The target is a bacterial cupin.

Target sequence: MEQPTIKHISTQKPEALAALIEPKPNQVVSMALSNSDHIYMTLFSFADGEMVSEEEYTGTTMYYLLEGETKITRQGREHRLKAGDVLAVPAQELHAVGGLAAFKMLQITITE

Starting antibody Fv, numbered sequentially along each chain: VH: QITLKESGPTLVKPTQTLTLTCTFSGFPSDFDALAASWIRQPPGKALEWLASIAFMDRKAYNPSLKSRLTVTKDTSKNQVVLTMTNMDPVDTATYYCARIEFLILDYWGQGTLVTVSS VL: DIQMTQSPSSLSTSVGDRVTITCRASQDILNLLAWYQQKPGKAPKLLIYDASKLQSGVASRFSGSGSGTDFTFTISSLQPEDVATYFCQQYRNRTRTFGQGTKLEIK

The two are predicted to dock like this:
Amino acid sequence: MEQPTIKHISTQKPEALAALIEPKPNQVVSMALSNSDHIYMTLFSFADGEMVSEEEYTGTTMYYLLEGETKITRQGREHRLKAGDVLAVPAQELHAVGGLAAFKMLQITITE
Amino acid sequence: QITLKESGPTLVKPTQTLTLTCTFSGFPSDFDALAASWIRQPPGKALEWLASIAFMDRKAYNPSLKSRLTVTKDTSKNQVVLTMTNMDPVDTATYYCARIEFLILDYWGQGTLVTVSS
Amino acid sequence: DIQMTQSPSSLSTSVGDRVTITCRASQDILNLLAWYQQKPGKAPKLLIYDASKLQSGVASRFSGSGSGTDFTFTISSLQPEDVATYFCQQYRNRTRTFGQGTKLEIK
Repeated sequence: MEQPTIKHISTQKPEALAALIEPKPNQVVSMALSNSDHIYMTLFSFADGEMVSEEEYTGTTMYYLLEGETKITRQGREHRLKAGDVLAVPAQELHAVGGLAAFKMLQITITE
Repeated sequence: QITLKESGPTLVKPTQTLTLTCTFSGFPSDFDALAASWIRQPPGKALEWLASIAFMDRKAYNPSLKSRLTVTKDTSKNQVVLTMTNMDPVDTATYYCARIEFLILDYWGQGTLVTVSS
Repeated sequence: DIQMTQSPSSLSTSVGDRVTITCRASQDILNLLAWYQQKPGKAPKLLIYDASKLQSGVASRFSGSGSGTDFTFTISSLQPEDVATYFCQQYRNRTRTFGQGTKLEIK
């Protein structure tokens, strides 16, 4: 079994995770941080008002907000997140992310 | 204003493959992040969801039709494309595309009637 | 599949009167229900989402209520332009299903 490969993160000096991704106007920018069959880590930057309106993953997904504010809509409820907040979404559950101000977040999906 | 327009053939022979295109215009958002659905309505009957496509090409299909359906997104043309194989007269319907926003179908195209007959 | 059952199938009501349409889900869908209006030859138009929230630009005479399995759509005072077929639709899961529709006419 191969070890997971971490991409784009320095082995030489510490750095702010949010600094690795640059926002682009009117876009959702993504950067894959892992190369693994079981652990998917993605860094996101959402421009103001941007959203992903229907998400569902085969693994449990954690969202960790790095900058700004956002919302995650699941099970008929809105969950507001600010920097430092986390929210988990079970495998195979529909949800939506964004639609407020610009933000940056880390997504981790773990499949077993 | 965001608009959706379906295009494709209006008459298809049994066993042929139907290809329909939904063209989006007038939206300020990242098309790559856009989610959309295809829905059909046989004359005088209920709406039936066919397929959805979302961010990063994630797809879902109606389980009863899954083997016949393919949905794709062309971000360079702002288009979502539905392909349905092995058409039959019972597939005669108006076919709609609709945008998904927060899980809800909020904007619909005008629809295109597809008749399947010899 | 989650089955959606609407009643009545058709309804004839006088201008100015209250209209009530019900929708029942075969299993719990929380508040994940939308109501659409469809005029002949036109695409559906979203009126109500999350069971009770009014879509932007929709007249305030339209309302919705309910949760779980039983849902109600109301037009508080019927107007001539409200003649249409009305559908409910669940989105608890990605296999979206629709009610069979209620045809509304002026008496």

All structures and binding outcomes here are computed predictions, not measurements.

## Step 1: Light-chain 94

Does light-chain Arg94→Phe impair binding relative to the starting design?

Result: Yes, predicted binding is impaired, and the starting design remains the running best. Arginine forms a salt bridge with target Glu56 and rests against target Leu94. Phenylalanine keeps the leucine contact and reaches target Tyr57 and Gln92, but cannot pair with the glutamate. The salt bridge from heavy-chain Arg58 to target Glu55 also disappears. The lost polar interactions probably outweigh the added packing.

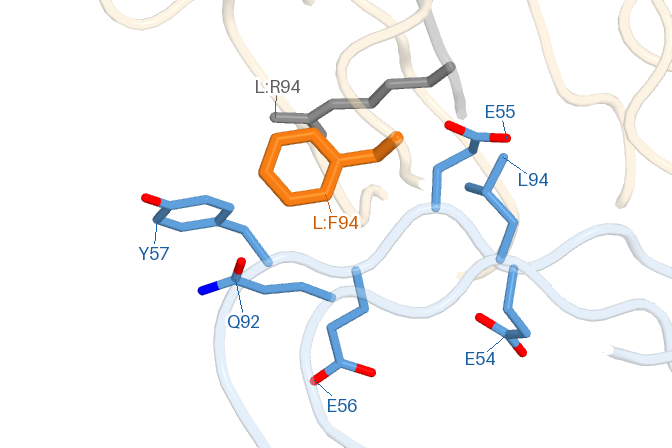
Light-chain Arg94→Phe near target Glu56, Tyr57, Gln92 and Leu94, with the old side chain gray, the new one orange and target residues blue. These views use one predicted model apiece and draw its polar contacts as dashes; a bond that most other predictions lack is treated as absent in the text.

## Step 2: Heavy-chain 30 and 103, light-chain 94

What is the binding outcome of heavy-chain Asp30→Tyr / heavy-chain Leu103→Gln / light-chain Arg94→Asp?

Result: A large predicted reduction, so all three are discarded. The variant cannot be placed reliably on the target, leaving its contacts unknown. Plausibly, aspartate repels target Glu56, glutamine suits the surface around target Leu94 less well than leucine, and tyrosine disturbs the hydrogen bonding near target Val28. Their separate effects are unresolved.

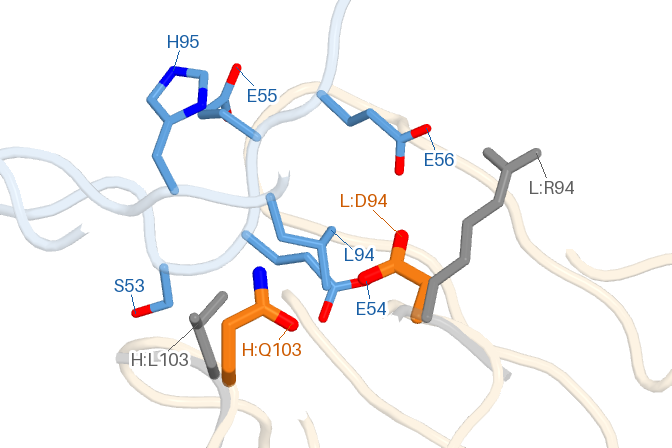
Heavy-chain Leu103→Gln / light-chain Arg94→Asp, laid onto the earlier design's pose near target Ser53, Glu56, Leu94 and His95.

## Step 3: Heavy-chain 52, light-chain 30 and 31

Does heavy-chain Ser52→Gly / light-chain Leu30→Phe / light-chain Asn31→Asp sacrifice binding strength?

Result: Yes, predicted strength falls, and the running best stands. The aspartate gains a salt bridge with target Arg77. However, phenylalanine only grazes target Gln75, where leucine sits firmly, and glycine gives up a faint contact with target Glu54. Heavy-chain Phe102 also loses contact with target Ala96 and Gly98. The new salt bridge apparently fails to compensate for the looser fit.

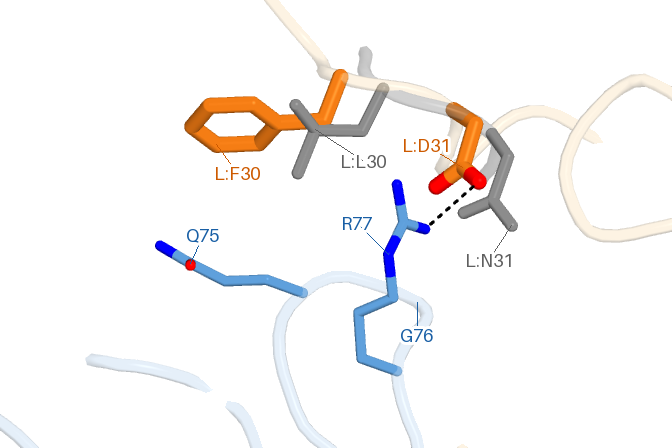
Light-chain Asn31→Asp / light-chain Leu30→Phe beside target Gln75, Gly76 and Arg77.

## Step 4: Light-chain 96, glutamine

Light-chain Arg96→Gln: keep or toss, binding-wise?

Result: Toss; predicted binding worsens greatly. Arginine makes a salt bridge with target Glu54, and with glutamine no reliable bound arrangement emerges. Glutamine can form hydrogen bonds but is uncharged, suggesting that polarity alone is insufficient here.

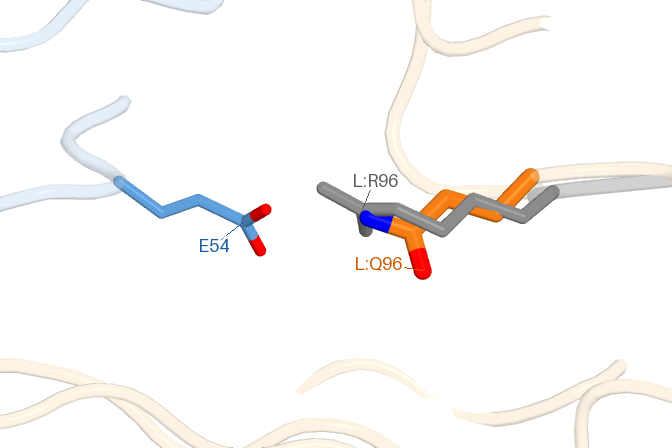
Light-chain Arg96→Gln, laid onto the earlier design's pose beside target Glu54.

## Step 5: Light-chain 96, lysine

Is light-chain Arg96→Lys a gain, a loss or neutral for binding?

Result: Neutral in the prediction, so arginine stays. Lysine preserves the salt bridge with target Glu54. Elsewhere, heavy-chain Met56 meets target Phe44 while heavy-chain Phe102 loses target Ala96. Either long, positively charged side chain seems able to serve this glutamate.

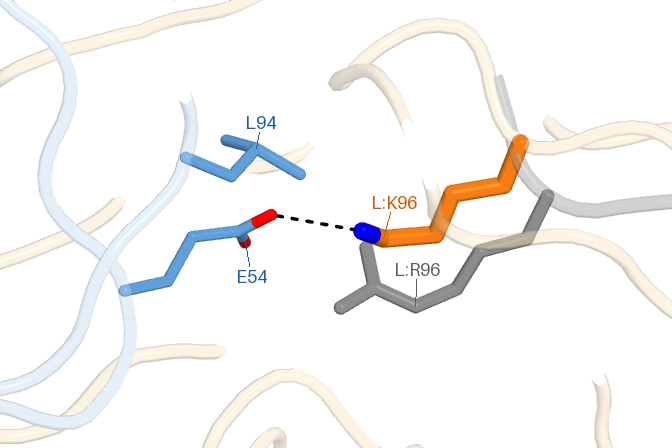
Light-chain Arg96→Lys with target Glu54 and Leu94.

## Step 6: Light-chain 96, serine

Does light-chain Arg96→Ser impair binding?

Result: Yes, predicted binding is severely impaired, and arginine is retained. Serine is short and uncharged, and the model again finds no trustworthy placement. Read alongside glutamine and lysine, this points to the charge pair with target Glu54 as an anchor of the interface.

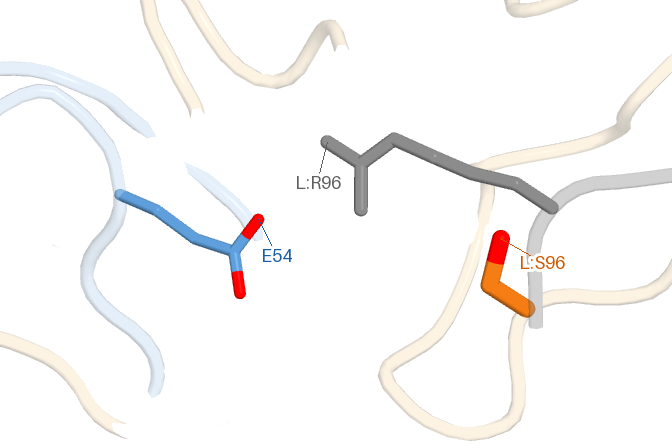
Light-chain Arg96→Ser with target Glu54.

## Step 7: Heavy-chain 56

What is the binding outcome of heavy-chain Met56→Lys?

Result: A predicted improvement, and this variant becomes the running best. Methionine has no consistent partner on the target, whereas lysine forms a hydrogen bond with target Ser30. The likely benefit is a flexible side chain whose tip can now donate to a nearby polar group.

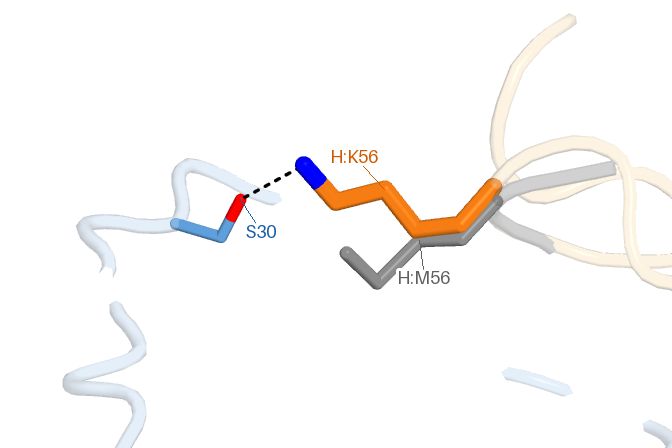
Heavy-chain Met56→Lys beside target Ser30.

## Step 8: Heavy-chain 55, methionine

Does heavy-chain Phe55→Met sacrifice binding strength?

Result: Yes, modelled strength is sacrificed, so phenylalanine stays. Its ring lies against a hydrophobic patch formed by target Val28, Phe44 and Val52. Methionine reaches the valines but loses Phe44. Although also hydrophobic, a slender, flexible chain probably covers this patch less well than a flat ring.

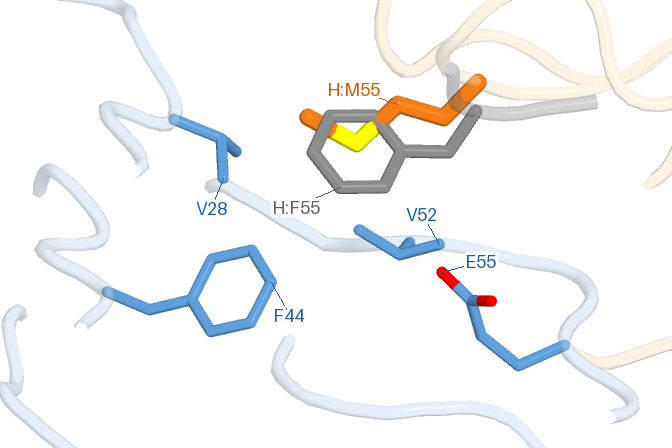
Heavy-chain Phe55→Met among target Val28, Phe44, Val52 and Glu55.

## Step 9: Heavy-chain 30 and 55, light-chain 30

Heavy-chain Asp30→Gly / heavy-chain Phe55→Trp / light-chain Leu30→Phe: keep or toss?

Result: Toss; computed binding is far worse. Glycine keeps the backbone hydrogen bonds to target Asn26 and Glu50, but loses the contact with Gln27 and the bond to the Val28 backbone. Tryptophan still covers the hydrophobic patch and adds target Ser30, while the light-chain phenylalanine retains target Gln75. These modest changes hardly explain so large a drop. Glycine's flexibility or tryptophan's bulk could contribute, but neither is tested alone.

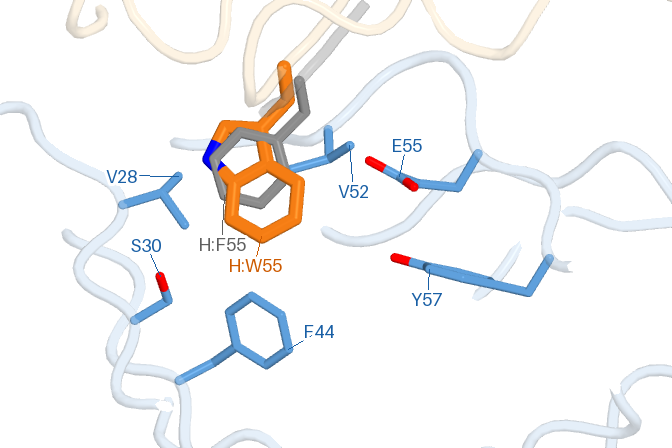
Heavy-chain Phe55→Trp near target Val28, Ser30, Phe44 and Val52.

## Step 10: Light-chain 93

Does light-chain Asn93→His count as a gain, a loss or neutral?

Result: Neutral for predicted binding, and asparagine stays. Both side chains merely brush target Leu94, which suggests a peripheral position. The backbone hydrogen bond between heavy-chain Asp30 and target Asn26 disappears without evident cost.

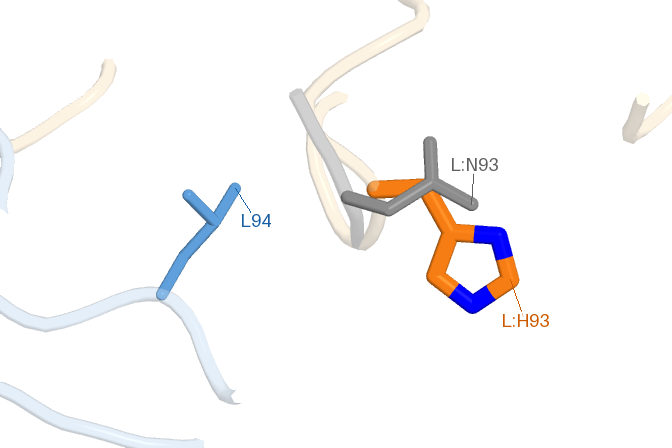
Light-chain Asn93→His beside target Leu94.

## Step 11: Heavy-chain 106

Does heavy-chain Asp106→Gly impair binding?

Result: No, it improves predicted binding and joins heavy-chain Lys56 in the running best. Neither aspartate nor glycine consistently touches the target, so direct contacts do not explain the gain. Elsewhere, heavy-chain Phe55 picks up a contact with target Glu55. Glycine may let the third heavy-chain binding loop settle differently, or removing a negative charge may help against this acidic site.

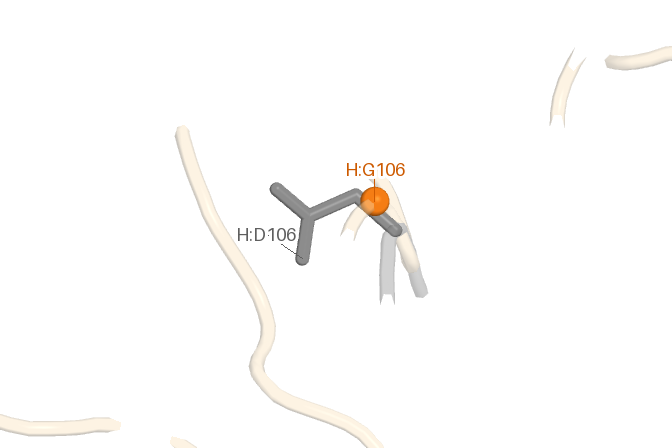
Heavy-chain Asp106→Gly, with no target residue close enough to be drawn.

## Step 12: Heavy-chain 28, 57 and 103

What is the binding outcome of heavy-chain Pro28→Ser / heavy-chain Asp57→Asn / heavy-chain Leu103→Phe?

Result: A predicted improvement, and all three enter the running best. Like leucine, phenylalanine bonds through its backbone to target Ser53 and lies against target Leu94 and His95. It trades contact with target Glu54 for Thr73 and Ala96, while some neighboring packing is lost. The serine only skims target Asn26, and heavy-chain position 57 has no stable partner before or after. A better fit of the larger ring is plausible, but the credit belongs to the set, which also removes a negative charge.

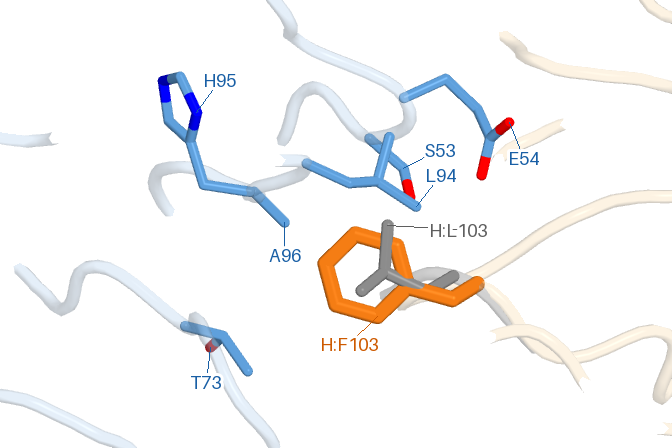
Heavy-chain Leu103→Phe near target Ser53, Thr73, Leu94, His95 and Ala96.

## Step 13: Heavy-chain 55, serine

Does heavy-chain Phe55→Ser sacrifice binding strength?

Result: Yes, predicted strength drops sharply, and the replacement is rejected. Serine keeps target Val52 and hydrogen-bonds to target Glu55, but no longer reaches Val28 or Phe44. Neighboring heavy-chain Lys56 also loses its bond to target Ser30. Together with the milder loss for methionine, this suggests that covering the hydrophobic patch matters more than adding a polar contact.

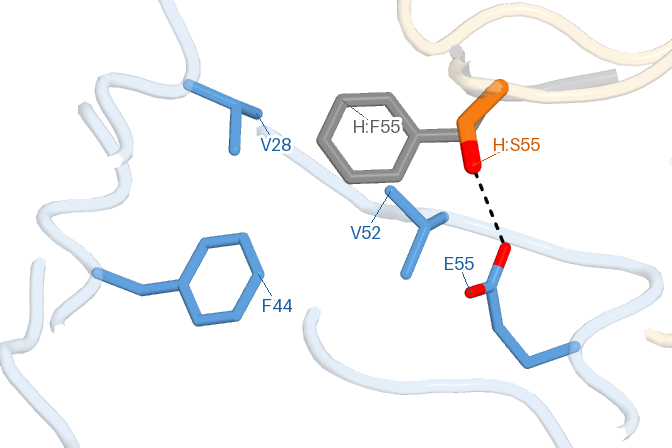
Heavy-chain Phe55→Ser among target Val28, Phe44, Val52 and Glu55.

## Step 14: Heavy-chain 29, lysine

Heavy-chain Ser29→Lys: keep or toss, binding-wise?

Result: Either. Predicted binding is essentially unaffected, and the running best keeps serine. Serine lightly touches target Asn26 and Glu50. Lysine makes fuller contact with Glu50 but forms no salt bridge, so placing opposite charges near each other does not guarantee a benefit.

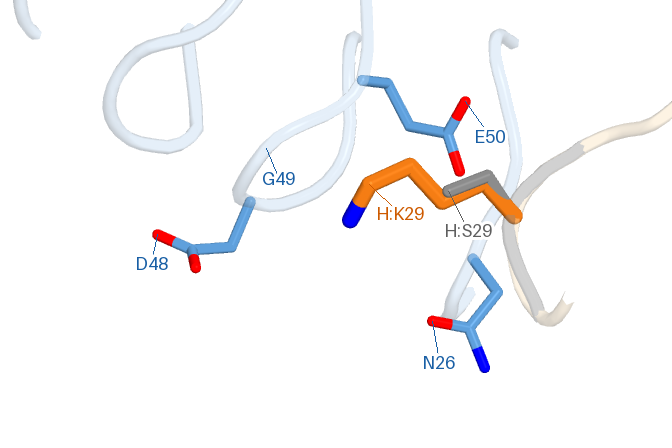
Heavy-chain Ser29→Lys near target Asn26, Asp48, Gly49 and Glu50.

## Step 15: Heavy-chain 30

Is heavy-chain Asp30→Ser a gain, a loss or neutral for binding?

Result: Neutral as modelled, so aspartate stays. Serine loses the side-chain hydrogen bond to the backbone of target Val28. It retains the contact with target Gln27 and the backbone bonds to target Asn26 and Glu50. The aspartate's charge and extra bond therefore appear dispensable.

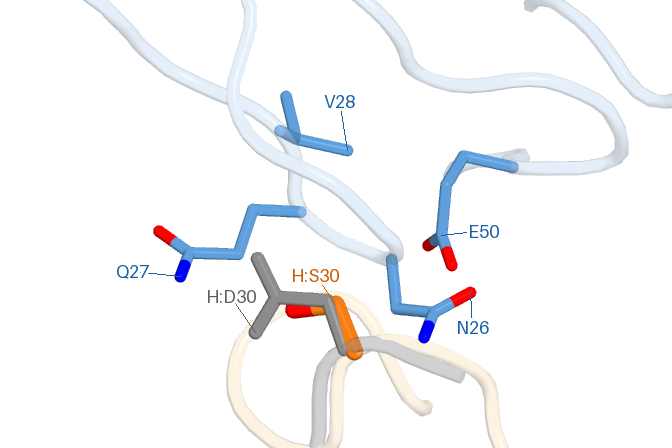
Heavy-chain Asp30→Ser with target Asn26, Gln27, Val28 and Glu50.

## Step 16: Heavy-chain 100

Does heavy-chain Ile100→Asp impair binding?

Result: Yes, predicted binding is greatly impaired, and isoleucine is retained. Isoleucine rests against target Glu54, and aspartate puts a negative charge beside that same carboxylate. Heavy-chain Phe102 loses target Met51 and Lys71, and the backbone bond of heavy-chain Phe103 shifts from target Ser53 to Glu54. Charge repulsion probably displaces the loop.

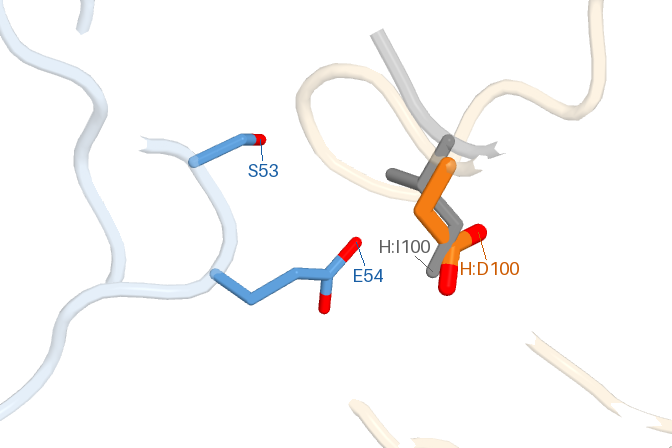
Heavy-chain Ile100→Asp beside target Ser53 and Glu54.

## Step 17: Heavy-chain 58, light-chain 32 and 93

What is the binding outcome of heavy-chain Arg58→Leu / light-chain Leu32→Phe / light-chain Asn93→Asp?

Result: A large predicted reduction, so none is carried forward. Arginine forms a salt bridge with target Glu55 and a hydrogen bond with target Tyr57, whereas leucine simply lies against target Glu55 and Glu56. Phenylalanine gains packing with target Gln75 and Gly76, and aspartate finds no lasting contact. Heavy-chain Phe55 also loses target Val28, and heavy-chain Lys56 loses target Ser30. Removing a positive charge and adding a negative one near an acidic loop is a likely cause, though no replacement is isolated.

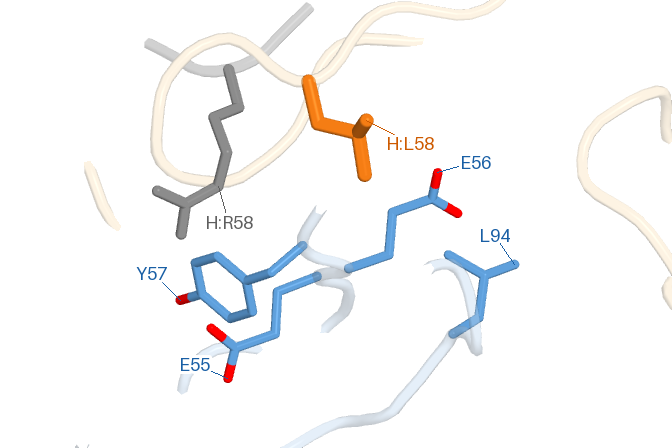
Heavy-chain Arg58→Leu near target Glu55, Glu56, Tyr57 and Leu94.

## Step 18: Heavy-chain 29, threonine

Does heavy-chain Ser29→Thr sacrifice binding strength?

Result: No, predicted strength is preserved, and the running best is unchanged. Threonine's extra methyl group may account for its closer contact with target Glu50. As with lysine, the contact brings no clear benefit, suggesting a tolerant position.

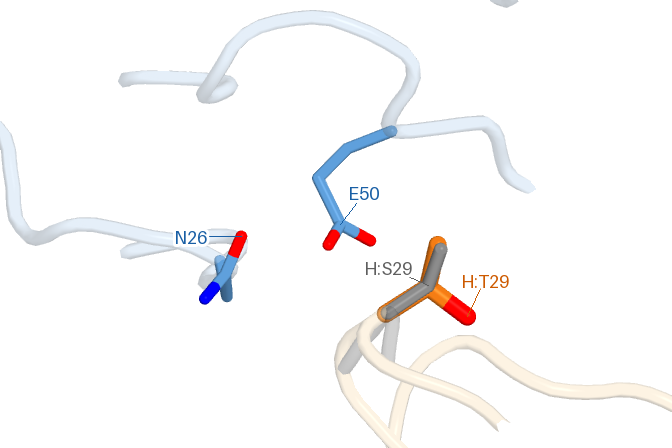
Heavy-chain Ser29→Thr beside target Asn26 and Glu50.

## What the target wants

The overall best is the design from step 12, predicted to bind far better than the start, with a confidently modelled interface. It carries heavy-chain Pro28→Ser / Met56→Lys / Asp57→Asn / Leu103→Phe / Asp106→Gly and an unchanged light chain.

Final design: VH: QITLKESGPTLVKPTQTLTLTCTFSGFSSDFDALAASWIRQPPGKALEWLASIAFKNRKAYNPSLKSRLTVTKDTSKNQVVLTMTNMDPVDTATYYCARIEFFILGYWGQGTLVTVSS VL: DIQMTQSPSSLSTSVGDRVTITCRASQDILNLLAWYQQKPGKAPKLLIYDASKLQSGVASRFSGSGSGTDFTFTISSLQPEDVATYFCQQYRNRTRTFGQGTKLEIK

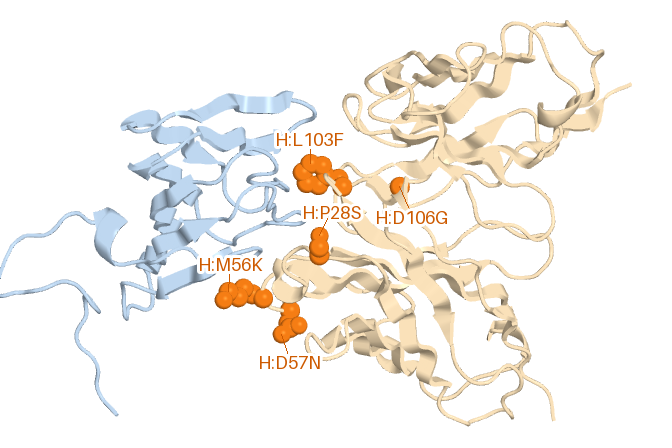
The whole final complex, with the target pale blue, the binder pale orange and side chains that differ from the start as orange spheres.

The predictions favor long, positively charged side chains facing the target's acidic loop: light-chain Arg96 with target Glu54, heavy-chain Arg58 with target Glu55, and light-chain Arg94 with target Glu56. The evidence is clearest at light-chain 96, where lysine also serves but glutamine and serine do not.

Around those charges, they favor phenylalanine at heavy-chain 55, covering target Val28, Phe44 and Val52, and lysine at heavy-chain 56, reaching target Ser30. The best design also sets heavy-chain Phe102 against target Met51, Lys71 and Ala96, and heavy-chain Phe103 against target Thr73, Leu94, His95 and Ala96. Both bond through their backbones to target Ser53, though neither ring is tested alone. Glycine is favored over aspartate at heavy-chain 106, apparently indirectly, while heavy-chain 29 and 30 and light-chain 93 tolerate the single replacements tried.

The predictions disfavor acidic side chains beside the target's glutamates, especially in place of heavy-chain Ile100. They also disfavor shrinking heavy-chain Phe55 or trading the salt bridges to the acidic loop for hydrophobic contact.